The target was an acyltransferase from Bacteroidales.

Target sequence: MLRQFLYTYSSVLGLIKAFFYKFAFGKSLQFTGLPHVSRTATIRIRKGASAKIGAASNFADGVILSVAGHGQFIIGNNSSMGFYTIITCHHKISIGNNVMIAPHVSMYDHDHEIHVAGNMKEAGYTYGEIVIGDNVWIGDNVIILKGVHIGSGSVIAAGSLVNKDVPANVIYCNKREKVIKKLHE

Starting minibinder sequence: MTKKEKVKLALNIYVKILKGFDKSEEEIKEYIVDSLKDLFPELEKLGFTKESFKERIEKILDQ

A model of the two together, with the target as the first chain:
């Protein structure tokens, strides 16, 4: 119980907002305990989609969770999404317990089909499930692409593009080479 | 309790708490409607609109 670390006023308002979400979406949105949903956070669940959200989880200001198609979103207990994190789920995204997601993280389990002739907007999507284990720390401005599995206990360095599986209990960093070119001679 | 009755109860609690936070009537209306803006398509299925919420907020504050 983290009562002494939670400010009573903001915690209560976020719980009330979660209560409205519970009744508005019915079976499509299930809480195993009330999360905290900030005033500016958005949870949107389209027809045919579903979400299950664990106790003591937090959706900070500007967070957008959009679950569409026949998508399934699951997040465990005591997991937090930092400011302006955006999750778009069209297939399946599972996030474990005690996961800390920093601000400005993006996750999406889909991509536009690009190997068709004609209009890409009409071509549909390709999908891949995202799975994040327990006790994961995801740094600022991380992008997680479809099909990625991140093992429990791992840390994803800020600014990383995660386009492949990450084993458990590692620190994942993108290697970057700096290129400096003169604009004019 | 029906879903409609639960929504009305939750709104009453929300308003009373915000009144305790030094918010004016107009600030309370704006706060609640903005915080729930993405829920109104679902709330409309229960017979609630943004305007009916504002009217109910006024009624609660006048008690």
């Amino acid at each position: 119980m983290l009562r002494q670390f939670l400010y009573t006023y903001s915690s209560v308002l976020g719980l009330i907002k979660a209560f409205f979400y519970k009744f508005a979406f019915g079976k499509s949105l299930q809480f195993t305990g009330l999360p905290h949903v900030s005033r500016t956070a958005t949870i949107r669940i389209r027809k045919g989609a579903s979400a299950k959200i664990g106790a003591a989880s937090n959706f900070a200001d500007g967070v957008i969770l959009s679950v569409a198609g026949h998508g399934q979103f699951i997040i465990g207990n005591n997991s937090s999404m930092g400011f302006y994190t955006i999750i778009t789920c069209h297939h399946k995204i599972s996030i474990g317990n005690n996961v800390m997601i920093a601000p400005h993280v993006s996750m999406y389990d889909h991509d536009h089909e690009i190997h068709v002739a004609g209009n890409m907007k009409e071509a549909g999507y390709t999908y891949g499930e995202i799975v994040i284990g327990d006790n994961v720390w995801i740094g600022d401005n991380v992008i997680i692409l479809k099909g990625v599995h991140i093992g429990s206990g791992s840390v994803i360095a800020a600014g990383s593009l995660v386009n492949k599986d990450v084993p458990a209990n590692v620190i994942y960093c993108n290697k970057r080479e700096k290129v400096i070119k003169k604009l004019h001679e | 309790m029906t879903k409609k009755e639960k929504v009305k109860l939750a709104l009453n609690i929300y308003v009373k708490i915000l009144k305790g936070f030094d918010k004016s009537e107009e600030e309370i209306k704006e706060y609640i409607v903005d915080s729930l803006k993405d829920l109104f398509p679902e709330l409309e299925k229960l017979g609630f609109t943004k305007e009916s919420f504002k009217e109910r907020i006024e009624k609660i504050l006048d008690q």

Every structure and binding outcome here is a prediction from a modelled interface, not a measurement.

## Step 1: A10Y, Y31D, D62N

In the binder's first helix, A10 rested against target F19 and F20. Y31, in the second, touched target L13 and R39, while D62, in the third, made no lasting contact. With A10Y, Y31D and D62N, the binder was predicted to bind more tightly, and it became the incumbent.

The pose shifted, and Y10 lay against target F19 and F23. D31 kept the contact with target L13, hydrogen-bonded to Y9 and formed a salt bridge with R39. Aromatic packing and charge pairing may both have helped, though the edits were not tested separately.

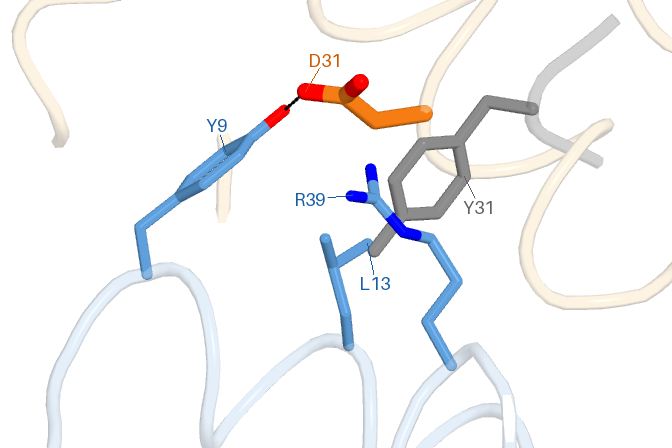
Y31D with target Y9, L13 and R39, showing the old side chain in gray, the new one in orange and target residues in blue. Only one of the repeated predictions is pictured each time, with dashes for its possible hydrogen bonds; a bond that most other predictions lack is treated as absent in the text.

## Step 2: L36E

L36, in the binder's second helix, sat against target F20. The binder was changed by L36E, and what followed was a large predicted impairment. The incumbent stayed.

The variant could not be placed reliably on the target. A likely reason is the cost of burying a carboxylate against a phenyl ring, which cannot replace the water it loses.

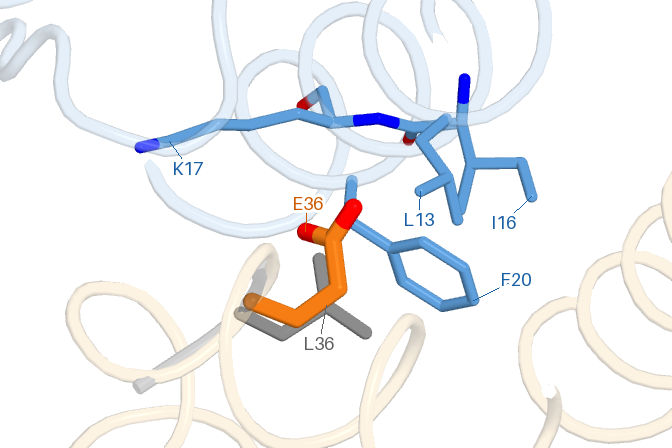
L36E laid onto the earlier design's pose, with target L13, I16, K17 and F20.

## Step 3: K3E, I17R

In the first helix, binder K3 grazed target F23, and I17 leaned on target V12. Together, K3E and I17R amounted to a neutral change in predicted binding and were not kept.

E3 settled against target F23, while R17 only brushed target Y7 and V12. Either these positions tolerated a change of charge or small effects cancelled.

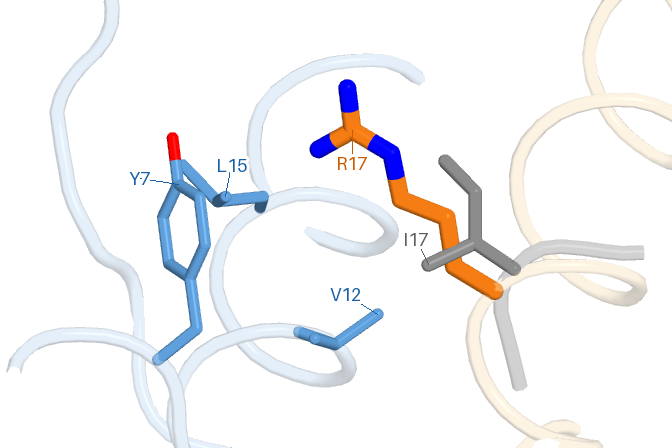
I17R with target Y7, V12 and L15.

## Step 4: D31E

Binder D31 touched target L13, hydrogen-bonded to Y9 and paired with R39. With D31E, which added one methylene, predicted binding went down sharply, and the edit was dropped.

E31 kept the hydrogen bond and still touched target R39, but lost the salt bridge and the packing against Y9 and L13. The charge was unchanged, so the position of the carboxylate probably mattered.

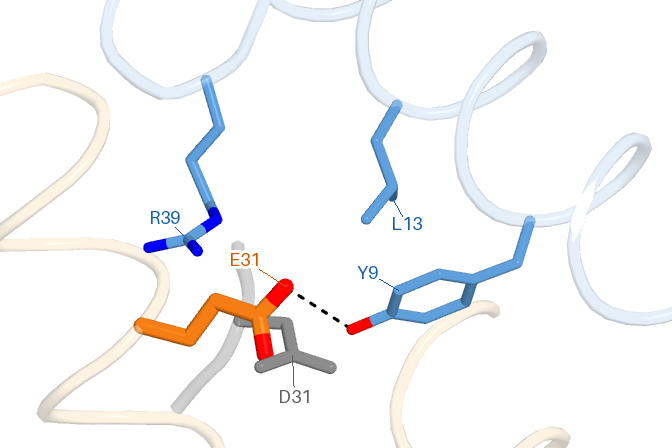
D31E with target Y9, L13 and R39.

## Step 5: I28S

I28, in the binder's second helix, made only glancing contact with target Y9. The modelled interaction between the target and the I28S variant suffered greatly, and the incumbent held.

No dependable pose emerged, and so slight a contact does not explain the loss. Isoleucine may have supported the binder's own fold in a way that small, polar serine could not.

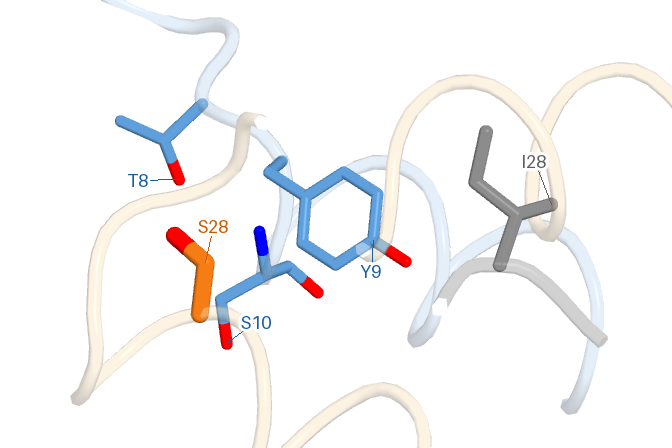
I28S laid onto the earlier design's pose, with target T8, Y9 and S10.

## Step 6: I17V, D31M, D34L

Binder I17 touched target V12. D31 and D34 both formed salt bridges with target R39, and D31 also engaged target Y9 and L13. Carrying I17V, D31M and D34L, the binder was predicted to underperform the incumbent by a wide margin and was set aside.

Its placement was uncertain. Removing both acidic partners of target R39 was a plausible cause, but no single edit could be blamed.

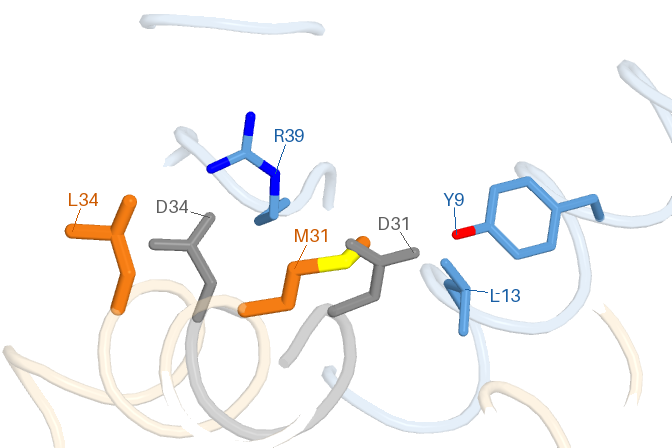
D31M and D34L with target Y9, L13 and R39.

## Step 7: K3E, Y10W, I17E

Along the binder's first helix, K3 skimmed target F23, Y10 met target F19 and F23, and I17 met target V12. With K3E, Y10W and I17E, the binder was predicted to bind more loosely, so the incumbent remained.

E3 touched target F23, but W10 kept only F19, and E17 hardly reached V12. The bulkier indole may have fitted less well, or glutamate may have been a poor neighbour for nonpolar valine.

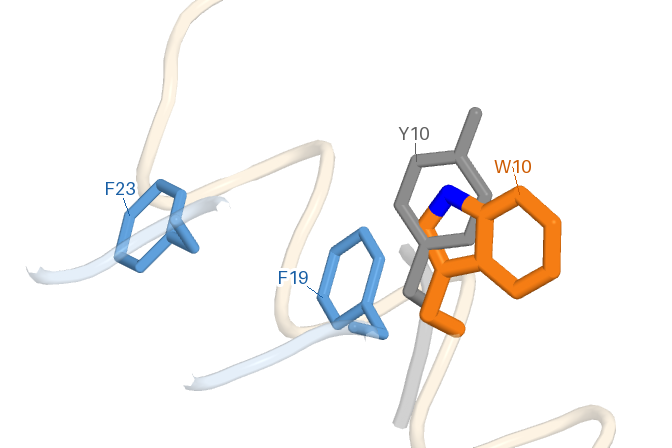
Y10W with target F19 and F23.

## Step 8: Y14A, S35I

Binder Y14, in the first helix, lay against target I16 and F19. S35, in the second, touched target R39 and made a backbone hydrogen bond with K17. The edits were Y14A and S35I, and the predicted result was enhanced binding. This variant became the incumbent.

A14 retained only target I16. I35 lacked the hydrogen bond but packed against target L13, I16, K17 and R39. Elsewhere, binder Y10 gained target F20, L18 gained target L13, and D38 moved its hydrogen bond from target Y21 to T42. Isoleucine probably covered more nonpolar surface, and alanine may have allowed closer packing, but neither edit could be credited alone.

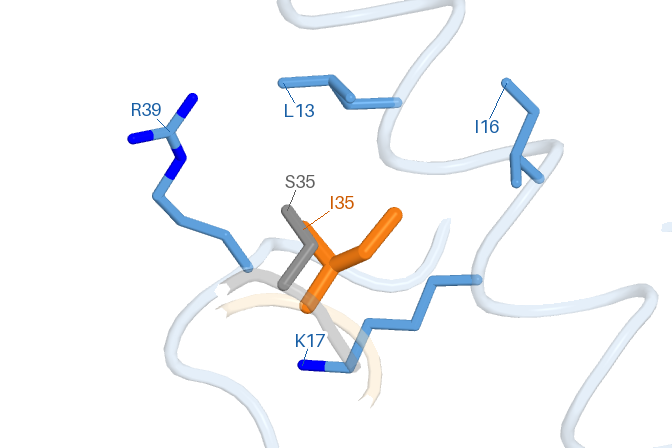
S35I with target L13, I16, K17 and R39.

## Step 9: Y10V, L18I

Binder Y10 now spanned target F19, F20 and F23, while L18, in the same helix, touched target Y9, L13 and I16. Y10V with L18I was a large predicted setback and was discarded.

There was no trustworthy pose to inspect. Valine was probably too small to cover the aromatic patch, and both new residues were β-branched, which can disturb helical packing.

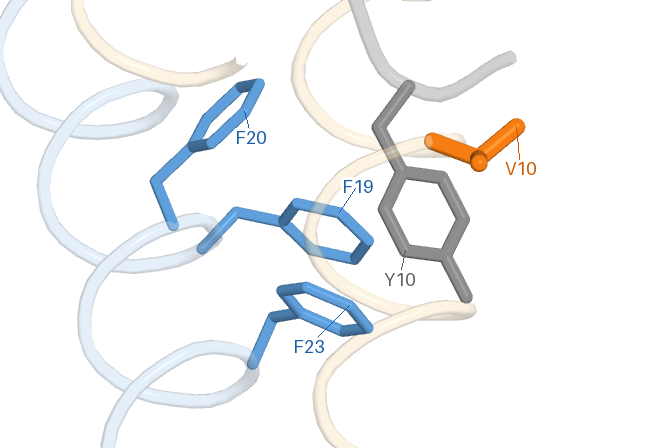
Y10V laid onto the earlier design's pose, with target F19, F20 and F23.

## Step 10: K23V, L36Y, L39K

K23, in a binder loop, touched target Y9. In the second helix, L36 met target F20, and L39 lay among target F20, Y21, A24 and F25. With K23V, L36Y and L39K, computed binding fell steeply, leaving the incumbent in place.

The bound arrangement was unresolved. Lysine may have brought charge into a nonpolar patch, and tyrosine may have crowded target F20.

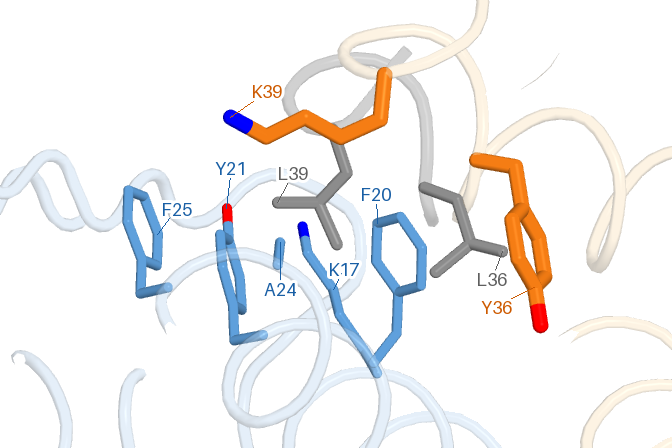
L39K and L36Y with target K17, F20, Y21, A24 and F25.

## Step 11: L39Y

Binder L39, with its contacts to target F20, Y21, A24 and F25, was next changed alone. The predicted interaction with the L39Y variant suffered, and leucine was retained.

Y39 touched only target F20 and A24. Its rigid ring probably fitted among the target's aromatic residues less easily than leucine did.

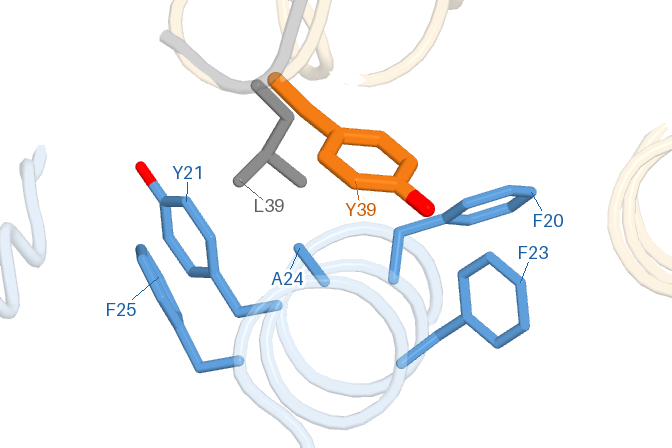
L39Y with target F20, Y21, F23, A24 and F25.

## Step 12: D34E, I35V, L36R

In the binder's second helix, D34 now only grazed target R39, I35 touched target L13, I16, K17 and R39, and L36 met target F20. With D34E, I35V and L36R, the binder was expected to perform far below the incumbent and was not kept.

No reliable pose was found. As in step 2, a charge beside target F20 was a likely cause, although the other edits may have contributed.

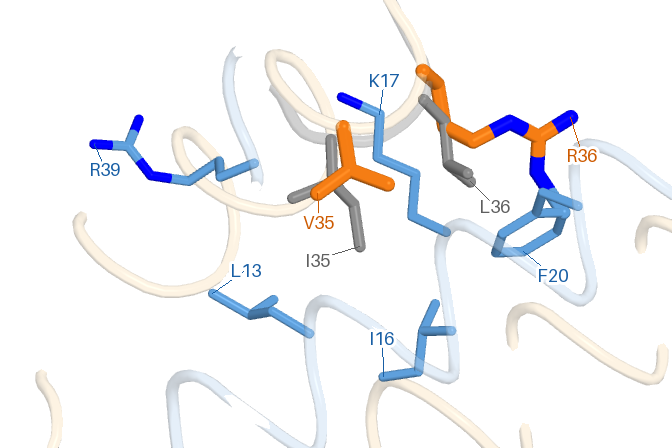
I35V and L36R with target L13, I16, K17, F20 and R39.

## Step 13: K23R, D38P

Binder K23 rested on target Y9, and D38, in the second helix, hydrogen-bonded to target T42. With K23R and D38P, the binder was predicted to hold the target more loosely. The incumbent stayed.

R23 still touched target Y9. P38 met target Y21 and T42 but made no hydrogen bond. That loss, along with proline's tendency to distort helices, could explain the result, though K23R was not ruled out.

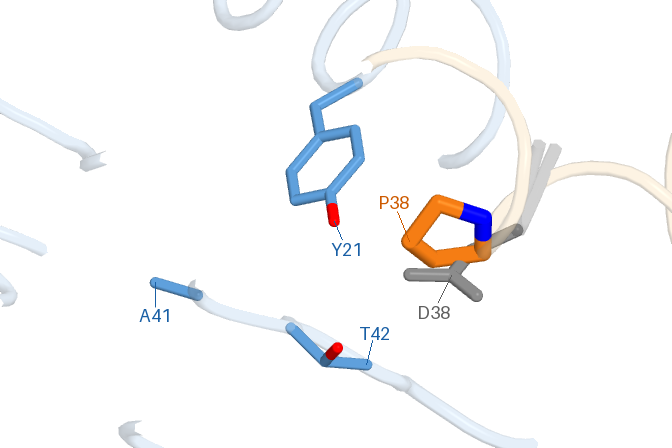
D38P with target Y21, A41 and T42.

## Step 14: L39M

Binder L39 still sat among target F20, Y21, A24 and F25. The edit L39M had essentially no net effect on predicted binding and was not carried forward.

M39 kept all those contacts except F25, and binder D38 gained a hydrogen bond to target Y21. Flexible, nonpolar methionine apparently fitted where tyrosine had struggled.

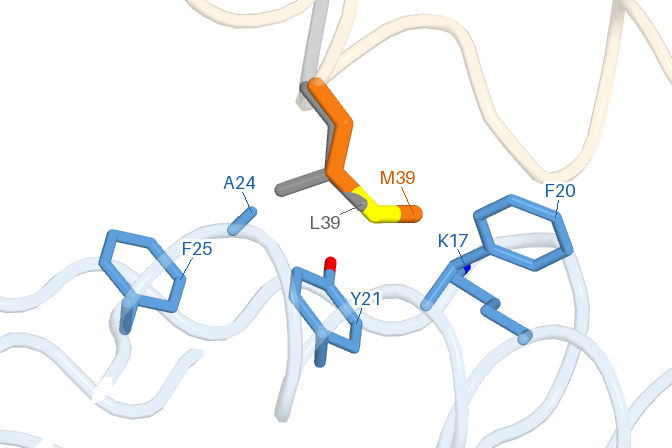
L39M with target K17, F20, Y21, A24 and F25.

## Step 15: E42M

In the incumbent, E42 of the second helix had no persistent contact with the target. E42M was a predicted improvement and gave a new incumbent.

M42 reached target F23 and A24, while binder L39 lost target F25. Replacing a charged side chain with a long nonpolar one probably extended the hydrophobic interface.

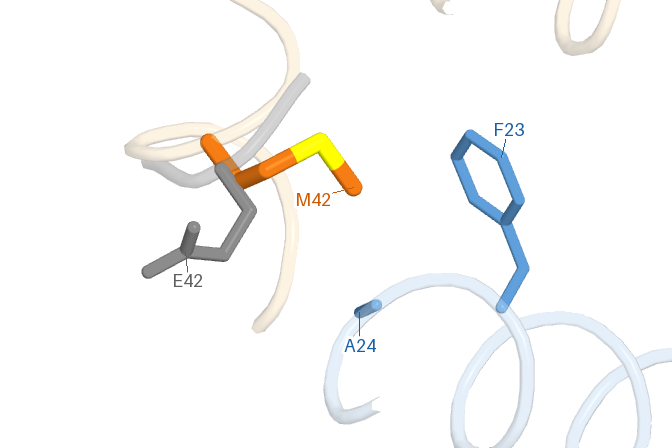
E42M with target F23 and A24.

## Step 16: I17L, K23L, D31N

Binder I17 brushed target V12, K23 touched target Y9, and D31 engaged target Y9, L13 and R39. With I17L, K23L and D31N, the modelled interaction suffered, and the incumbent stood.

Both leucines made much the same contacts as their predecessors. N31 kept only target L13, losing Y9 and the R39 salt bridge. Alongside step 4, this suggested that aspartate's charge and length both mattered, although D31N was not tested alone.

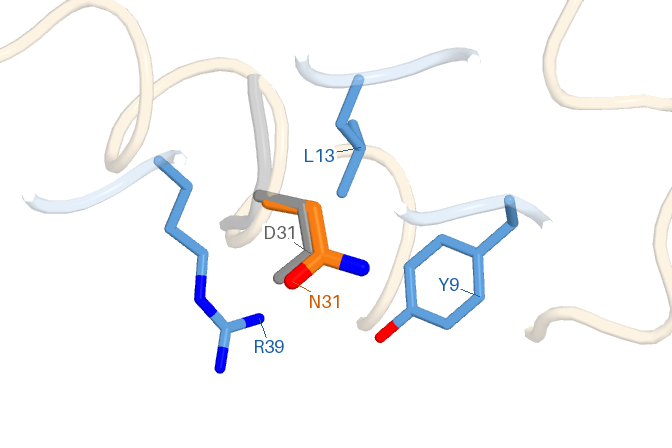
D31N with target Y9, L13 and R39.

## The resulting design

The best design came from step 15. It carried A10Y, Y14A, Y31D, S35I, E42M and D62N, had a confidently modelled interface, and was predicted to bind far better than the start.

Final sequence: MTKKEKVKLYLNIAVKILKGFDKSEEEIKEDIVDILKDLFPMLEKLGFTKESFKERIEKILNQ

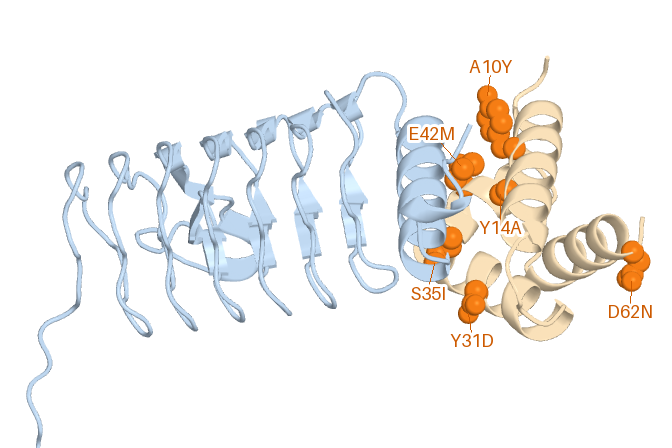
The whole final complex, with the target in pale blue, the binder in pale orange and side chains that differ from the start as orange spheres.

## What this target wants

The predictions favored nonpolar coverage of the target's helical face from Y9 to A24. On the binder's first helix, Y10 covered target F19, F20 and F23, and L18 covered target Y9, V12, L13 and I16, with alanine sufficing at position 14. On the second helix, the favored residues were isoleucine at 35, leucine at 36, leucine or methionine at 39, and methionine at 42.

Among polar contacts, the predictions favored a short acid at binder position 31, facing target Y9 and R39. The best design also kept D34 paired with target R39 and D38 hydrogen-bonded to target T42.

Single edits argued against glutamate at binder position 31 or 36, tyrosine at 39, and serine at 28, even though I28 scarcely met the target. Combined edits argued, less directly, against removing the charge at 31, placing positive charge at 36 or 39, putting valine or tryptophan at 10, and introducing proline at 38.